Student: The target is a universal stress protein from Cyanobacteriota: MFKKILIAIDNSATSQAVFTQALSLAQQNQASLMLLHVLSGDEENSPTWIPTHMDSAYWETGAETDLDNWRKQWENYEQEGLVKLRQLIAEAHQAGIDAEFRQIAGSPGRNICHLAWSWQADLIVVGNRGHSGVKELFLGSVSNYVLHHAPCSVLTLKAAV

The starting minibinder is: ETVSVEPLVDSEPFEEEFRFQVDENVVLFVRITSNEEDVRIDVLVKDRERDEVLPPREIVSADLETVLRKGEVRVDFEVLDVRVDVVLEKAQ

Modelled complex:
């Protein structure tokens, strides 16, 4: 049925539960997994500011120190995600499932859909938590984007409370 | 437009950087680094005609163990209408 399953992973507490359910599905289908963490800057452990445009006047007012601090915060953010991804990959391998990961900076919905297309996923698994991390009665902005733009089937999982 | 690189990867840390002139005003820098656990691809785009500063880098990371186990891992993405294809190959 499904043979290539893409799972969107974030730094939320519910991400483990979503992964566990997707791993079970992969075992039932003898599918390969792709774990994707998007470094969006919209996660609790991300820096609060991301450089997008700077001019020379900004540099002269101490911008170099701010960028160095930002780089360190961004590196910590990256590493926390990589540690989690490596743990989940190890769990998948221990369960006999072929698994890979990608960590990509950018917009979550867009990167999820693009990787699904390029890796030829036949199922995308996302949690139903909102973009801001606040639980919502409706689909979160990322889940909503993915449902409208995905190149394949999408499964939204509600994490148990 | 497509740029392609095929760096060789082994268990030792390494760093390689590739520079591509996309057109008169746009240059791509593709940097590939590895440590003991991950292979990381950083892409920077410099556009001389636009007053734009891209994020410090576009980052794609993959598992080193996967590259060594499978012998080849392909990573592709798009930056400003340029397709970047990276083929990570296990060194012989």
């Amino acid at each position: 049925m499904f043979k290539k399953i893409l799972i969107a992973i974030d730094n939320s507490a519910t991400s483990q539960a979503v992964f566990t359910q997707a791993l079970s599905l992969a075992q039932q289908n003898q599918a390969s997994l792709m774990l994707l963490h998007v470094l969006s800057g919209d996660e609790e452990n991300s820096p609060t500011w991301i450089p997008t445009h700077m001019d020379s006047a900004y540099w002269e007012t101490g911008a170099e120190t701010d960028l160095d601090n930002w780089r360190k915060q961004w590196e910590n953010y990256e590493q926390e995600g990589l540690v989690k991804l490596r743990q989940l990959i190890a769990e998948a391998h221990q369960a006999g499932i072929d698994a890979e990961f990608r960590q990509i900076a950018g917009s979550p919905g867009r990167n999820i859909c693009h990787l699904a297309w390029s890796w030829q996923a036949d199922l995308i698994v996302v949690g139903n938590r909102g973009h801001s991390g606040v639980k919502e009665l409706f689909l979160g902005s990322v889940s909503n984007y993915v449902l409208h733009h995905a190149p394949c089937s999408v499964l939204t999982l509600k994490a148990a409370v | 437009e497509t740029v392609s690189v095929e760096p060789l990867v082994d268990s030792e840390p390494f760093e390689e950087e590739f520079r591509f002139q996309v057109d008169e005003n746009v240059v791509l820098f593709v940097r590939i680094t590895s440590n003991e656990e991950d292979v990381r691809i950083d892409v920077l785009v410099k556009d001389r005609e636009r007053d734009e500063v891209l994020p410090p880098r576009e980052i794609v990371s993959a598992d080193l163990e996967t590259v060594l186990r499978k012998g080849e891992v392909r990573v592709d993405f798009e930056v400003l209408d340029v397709r970047v294809d990276v083929v990570l190959e296990k060194a012989q």

All structures and binding effects here are model predictions, not experimental findings.

Is the binder's R69Y mutant worth pursuing for binding?

Tutor: No, it is predicted to bind worse. R69, on helix 1, forms a salt bridge with target D98, and the mutant cannot be placed reliably on the target. Tyrosine has no positive charge, which probably accounts for the loss.

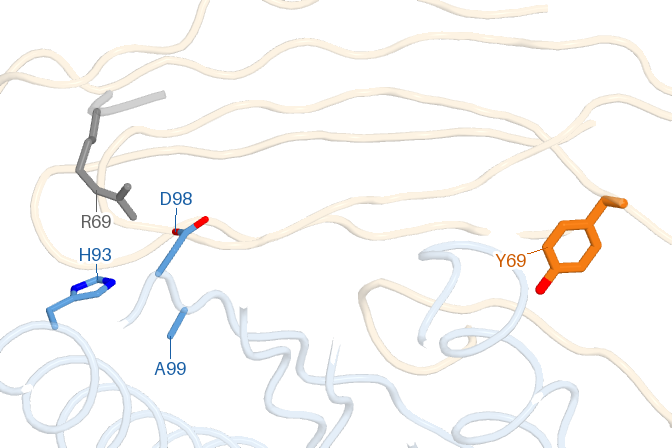
R69Y laid onto the earlier pose, with the old side chain gray, the new one orange, and target H93, D98 and A99 blue. Each close-up shows one of several predicted models, with close polar atoms joined by dashes; the discussion ignores those that don't recur across predictions.

Student: Would you label R57Y a gain, a loss or neutral for binding?

Tutor: A predicted gain. Neither side chain at this strand 5 position touches the target steadily, so the contacts don't explain it. This mutant becomes the template, the best design so far, on which further replacements are made.

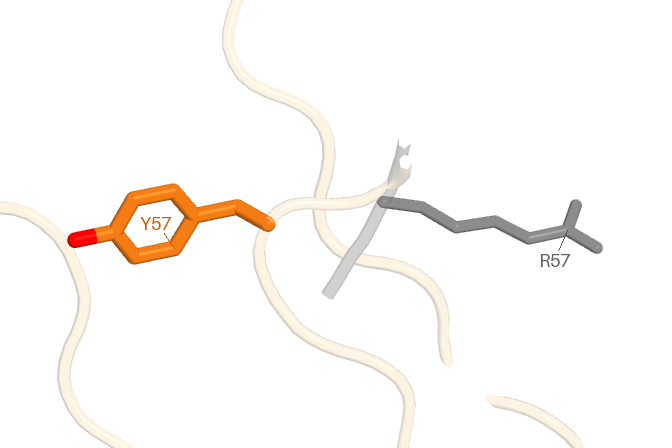
R57Y, with the old binder laid onto the new pose.

Student: Is R69W likely to gain or lose affinity?

Tutor: It is expected to lose a great deal. In the template, R69 pairs with target D98 and hydrogen-bonds to target H93 and the A99 backbone. With tryptophan, no dependable pose emerges. Both aromatics fare poorly, suggesting that a ring cannot replace arginine's charge and flexible reach.

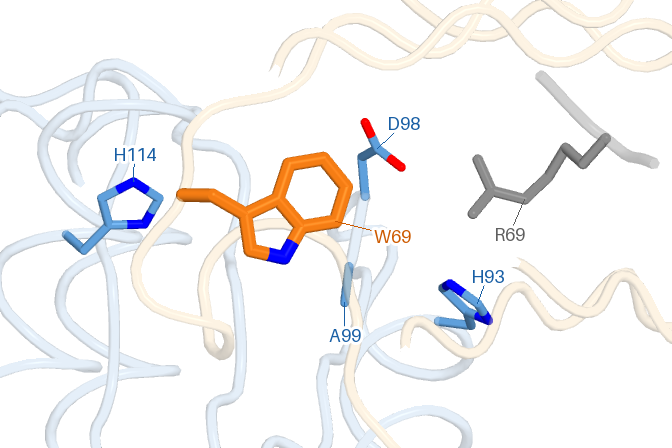
R69W laid onto the earlier pose, with target H93, D98, A99 and H114.

Student: Is R40W with R50L, D63V and V73R worth pursuing?

Tutor: No, predicted binding is far worse, and the pose is uncertain. R40 on strand 4 normally forms a salt bridge with target E78, while D63 on strand 5 rests against target F101. V73 only grazes the target, and loop residue R50 has no steady contact. Losing the bridge may matter, but no replacement is isolated.

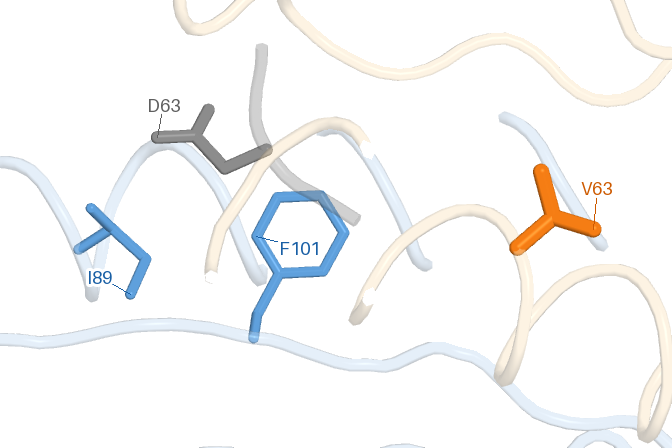
D63V laid onto the earlier pose, with target I89 and F101.

Student: Is E37S a gain, a loss or neutral?

Tutor: Neutral in the predictions, so the template stays. Loop residue E37 lies against target R86 and forms a salt bridge with it, whereas serine hardly reaches it. That bridge seems dispensable, perhaps because binder D38 also pairs with R86.

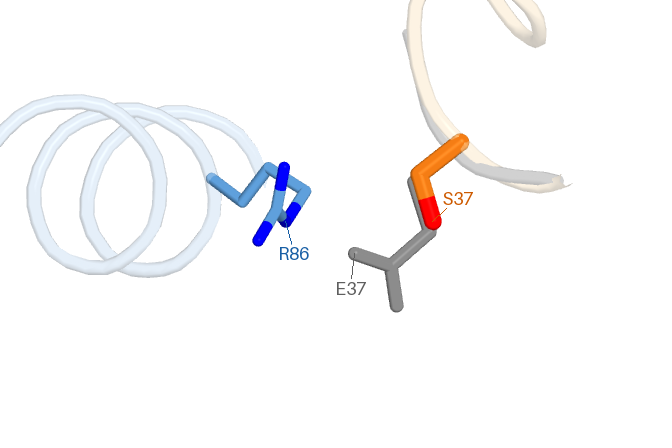
E37S beside target R86.

Student: How do you assess affinity for S61T?

Tutor: A large gain is predicted, making this the new template. Position 61, on strand 5, keeps its backbone hydrogen bond to target Q103 and now also nestles against target L82. Threonine's extra methyl group plausibly suits that leucine, and its branched shape favors strands. Elsewhere, binder D76 gains a hydrogen bond to target H114, while D38 loses its packing with target L82, K70 its packing with target E100, and R69 its bond to target H93.

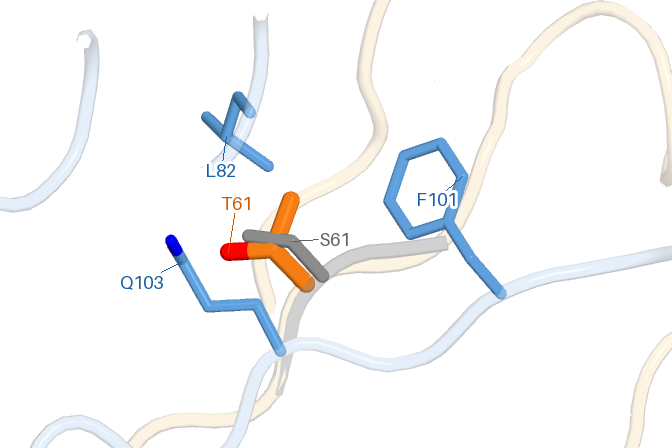
S61T with target L82, F101 and Q103.

Student: Is the mutant with E37I, R40F, E58F and D76Q worth pursuing?

Tutor: No, it is modelled as binding far worse, with no trustworthy placement. Hydrophobic residues at 37 and 40 cannot keep the salt bridges to target R86 and E78. The other replacements alter a faint contact with target A105 and the strand 6 partner of target H114. Since E37S is tolerated, losing the R86 bridge alone seems an insufficient explanation.

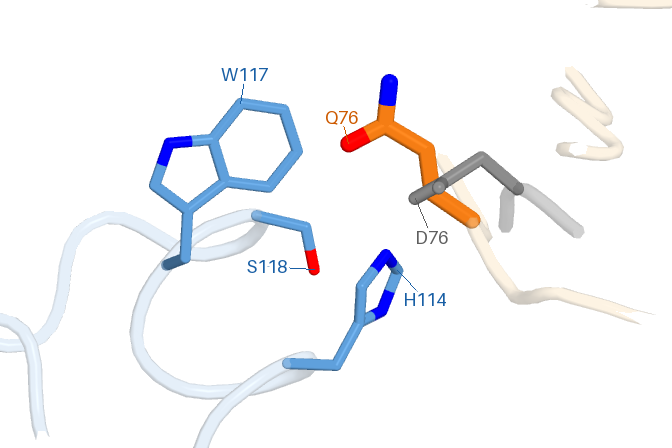
D76Q with target H114, W117 and S118.

Student: Which label fits L54P: gain, loss or neutral?

Tutor: A large predicted loss. Neither residue at this loop position holds a target contact, yet binder D76 loses its hydrogen bond to target H114. Proline restricts the backbone and may distort the loop leading into strand 5.

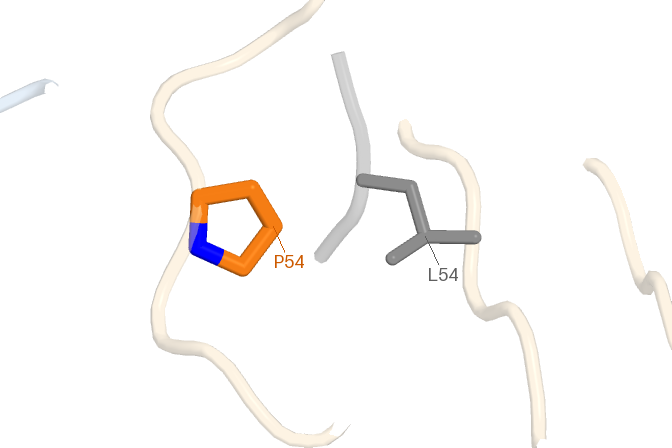
L54P, with the old binder laid onto the new pose.

Student: Is affinity likely to rise or fall with E37Q, I59N, K70A and R83Q?

Tutor: It is expected to fall sharply, and the pose becomes unreliable. In the template, I59 on strand 5 lies against target A105 and bonds to its backbone, while K70 on helix 1 bridges target D98 and E100. E37 pairs with target R86, and R83 just brushes target W117. Lost charges and a poorer strand former at 59 could both contribute.

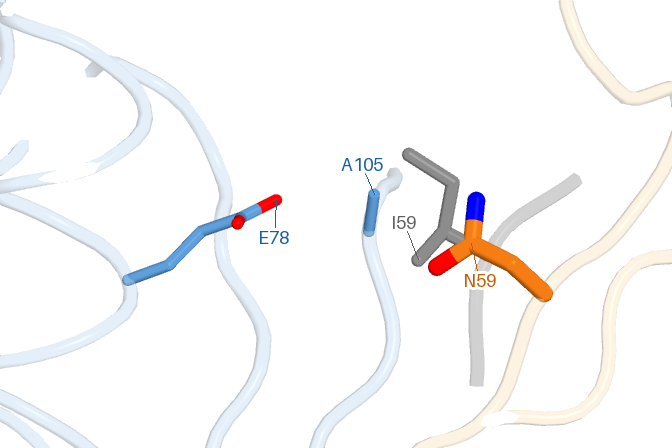
I59N with target E78 and A105.

Student: Is R40V with A62M, D63H and K70I worth taking further?

Tutor: No, computed binding is far worse, with no convincing pose. Valine and isoleucine cannot supply the salt bridges to target E78, D98 and E100. Larger residues at 62 and 63 might also crowd target F101 and R102, though these effects cannot be separated.

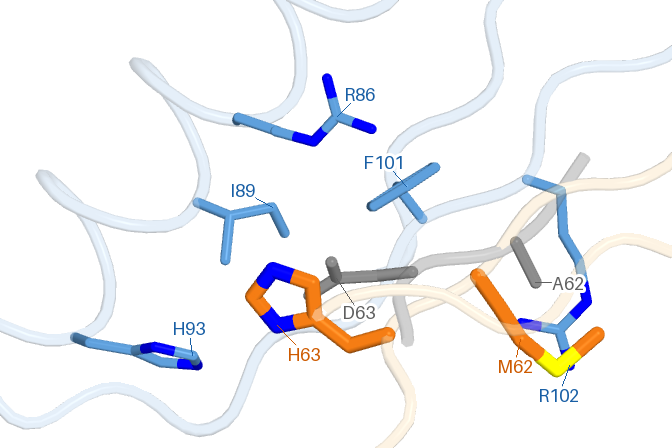
D63H and A62M with target R86, I89, H93, F101 and R102.

Student: How would you label R40N, T61R, R69K and K70Q together?

Tutor: As a large predicted loss, with the placement left in doubt. The charges at 40 and 70 that face the target's acids disappear, and a long arginine replaces the threonine beside target L82. Lysine keeps the charge at 69, but this mutant cannot show whether it would serve alone.

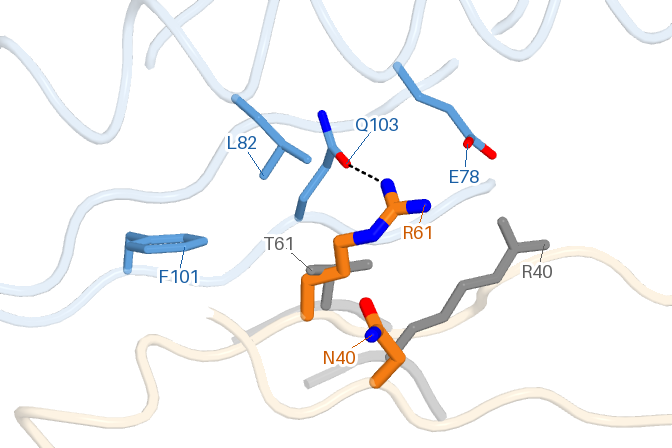
T61R and R40N with target E78, L82, F101 and Q103.

Student: Is E58T likely to gain or lose affinity?

Tutor: Likely neither; predicted affinity holds, and the template is unchanged. On strand 5, glutamate skims target A105, and threonine skims both A105 and target E78. The pose shifts, but this position remains peripheral.

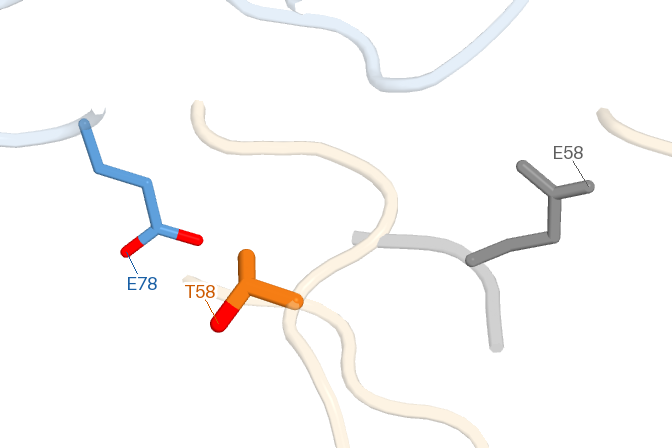
E58T near target E78, with the old binder laid onto the new pose.

Student: Is R19E worth pursuing?

Tutor: Not for binding, which is predicted to stay about the same, so it is not kept. This strand 2 position has no lasting target contact with either charge.

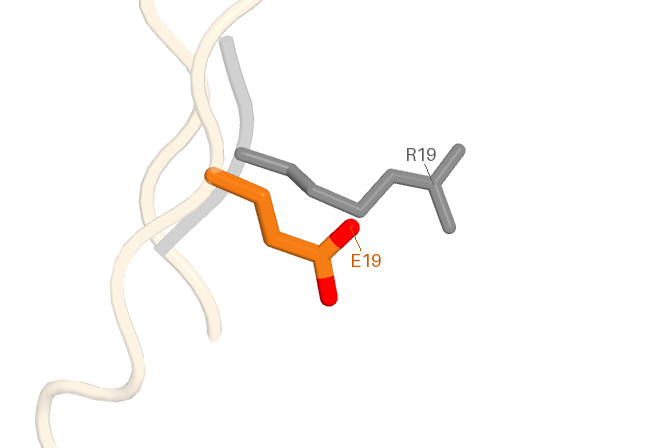
Close-up of R19E.

Student: Gain, loss or neutral for F29D, D38N, E58T and A62V?

Tutor: A predicted gain, and all four enter the template. V62 on strand 5 settles against target R102, which alanine scarcely reaches. N38 on strand 4 hydrogen-bonds to target R86 in place of a salt bridge. T58 remains marginal, and position 29 has no steady contact before or after.

The pose shifts, bringing binder P55, Y57 and D76 against target L67, A105 and H114, respectively. Binder E37 loses its salt bridge to target R86, and R69 its bond to target A99. Better packing is a plausible cause, but no single replacement can take the credit.

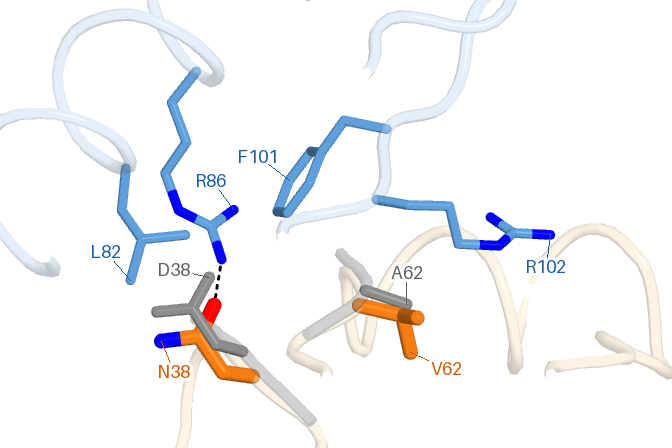
D38N and A62V with target L82, R86, F101 and R102.

Student: How do you assess affinity with R50Y, I59H, R69I and K70H?

Tutor: A large drop is expected. H59 keeps the backbone bond to target A105, leans against it and adds a hydrogen bond to target E78, while position 50 still has no steady contact. However, the salt bridges from 69 and 70 to target D98 and E100 vanish. The pose shifts, and binder P55 loses its packing with target L67, and R83 its hydrogen bond to target H114. These losses probably outweigh the additions.

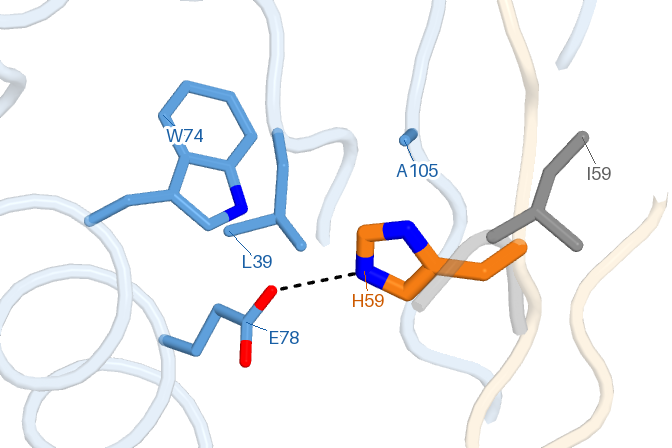
I59H with target L39, W74, E78 and A105.

Student: Is E12Q worth pursuing?

Tutor: Not for binding; the prediction is essentially unchanged, and the template stays. Neither residue at this loop position engages the target consistently.

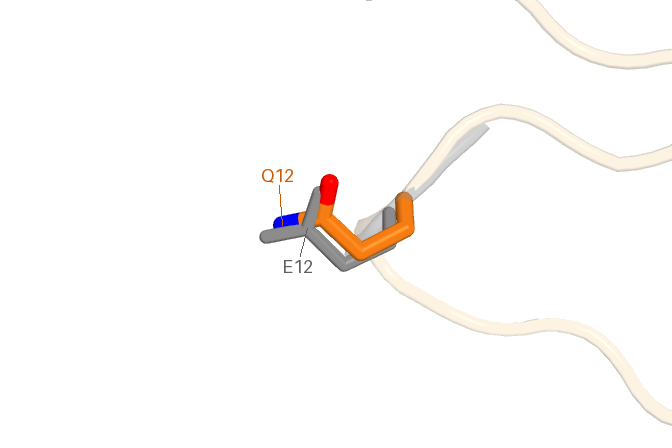
Close-up of E12Q.

Student: Which design is best overall?

Tutor: The one carrying F29D, D38N, R57Y, E58T, S61T and A62V. It is predicted to bind far better than the start, with a confidently modelled interface.

Its sequence is: ETVSVEPLVDSEPFEEEFRFQVDENVVLDVRITSNEENVRIDVLVKDRERDEVLPPYTIVTVDLETVLRKGEVRVDFEVLDVRVDVVLEKAQ

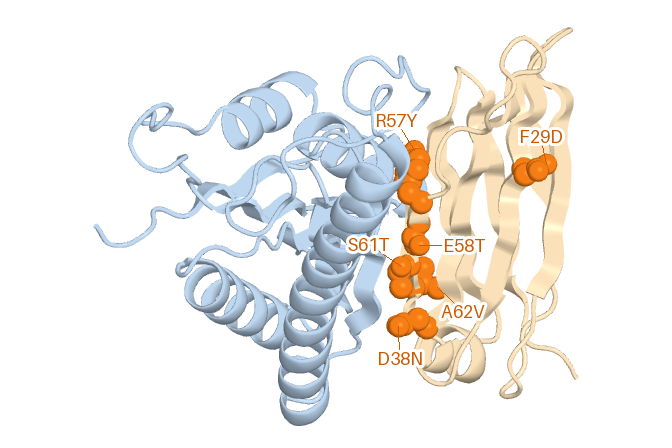
The final complex, with the target pale blue, the binder pale orange and side chains that differ from the start as orange spheres.

Student: What does this target want from a binder?

Tutor: The predictions favor a binder strand that pairs with the target's strand, through backbone bonds from positions 59 and 61 to target A105 and Q103. Compact, branched side chains suit this stretch: I59, V60 against target I104, V62 against target R102 and, best supported, T61 against target L82. Binder Y57 and D63 flank it, against target A105 and F101.

Around that strand, they favor positive charges facing the target's acids: binder R40 for E78, R69 for D98, and K70 for D98 and E100. Only R69 is replaced alone, so the case for the other two rests on combined mutants. Polar binder residues complete the interface, with N38 and D63 at target R86, and D76 and R83 at target H114.

Binder positions 12, 19, 37 and 58 tolerate the single replacements tried. The predictions argue against aromatics at 69, proline at 54, and combinations that strip the positive charge from 40, 69 or 70.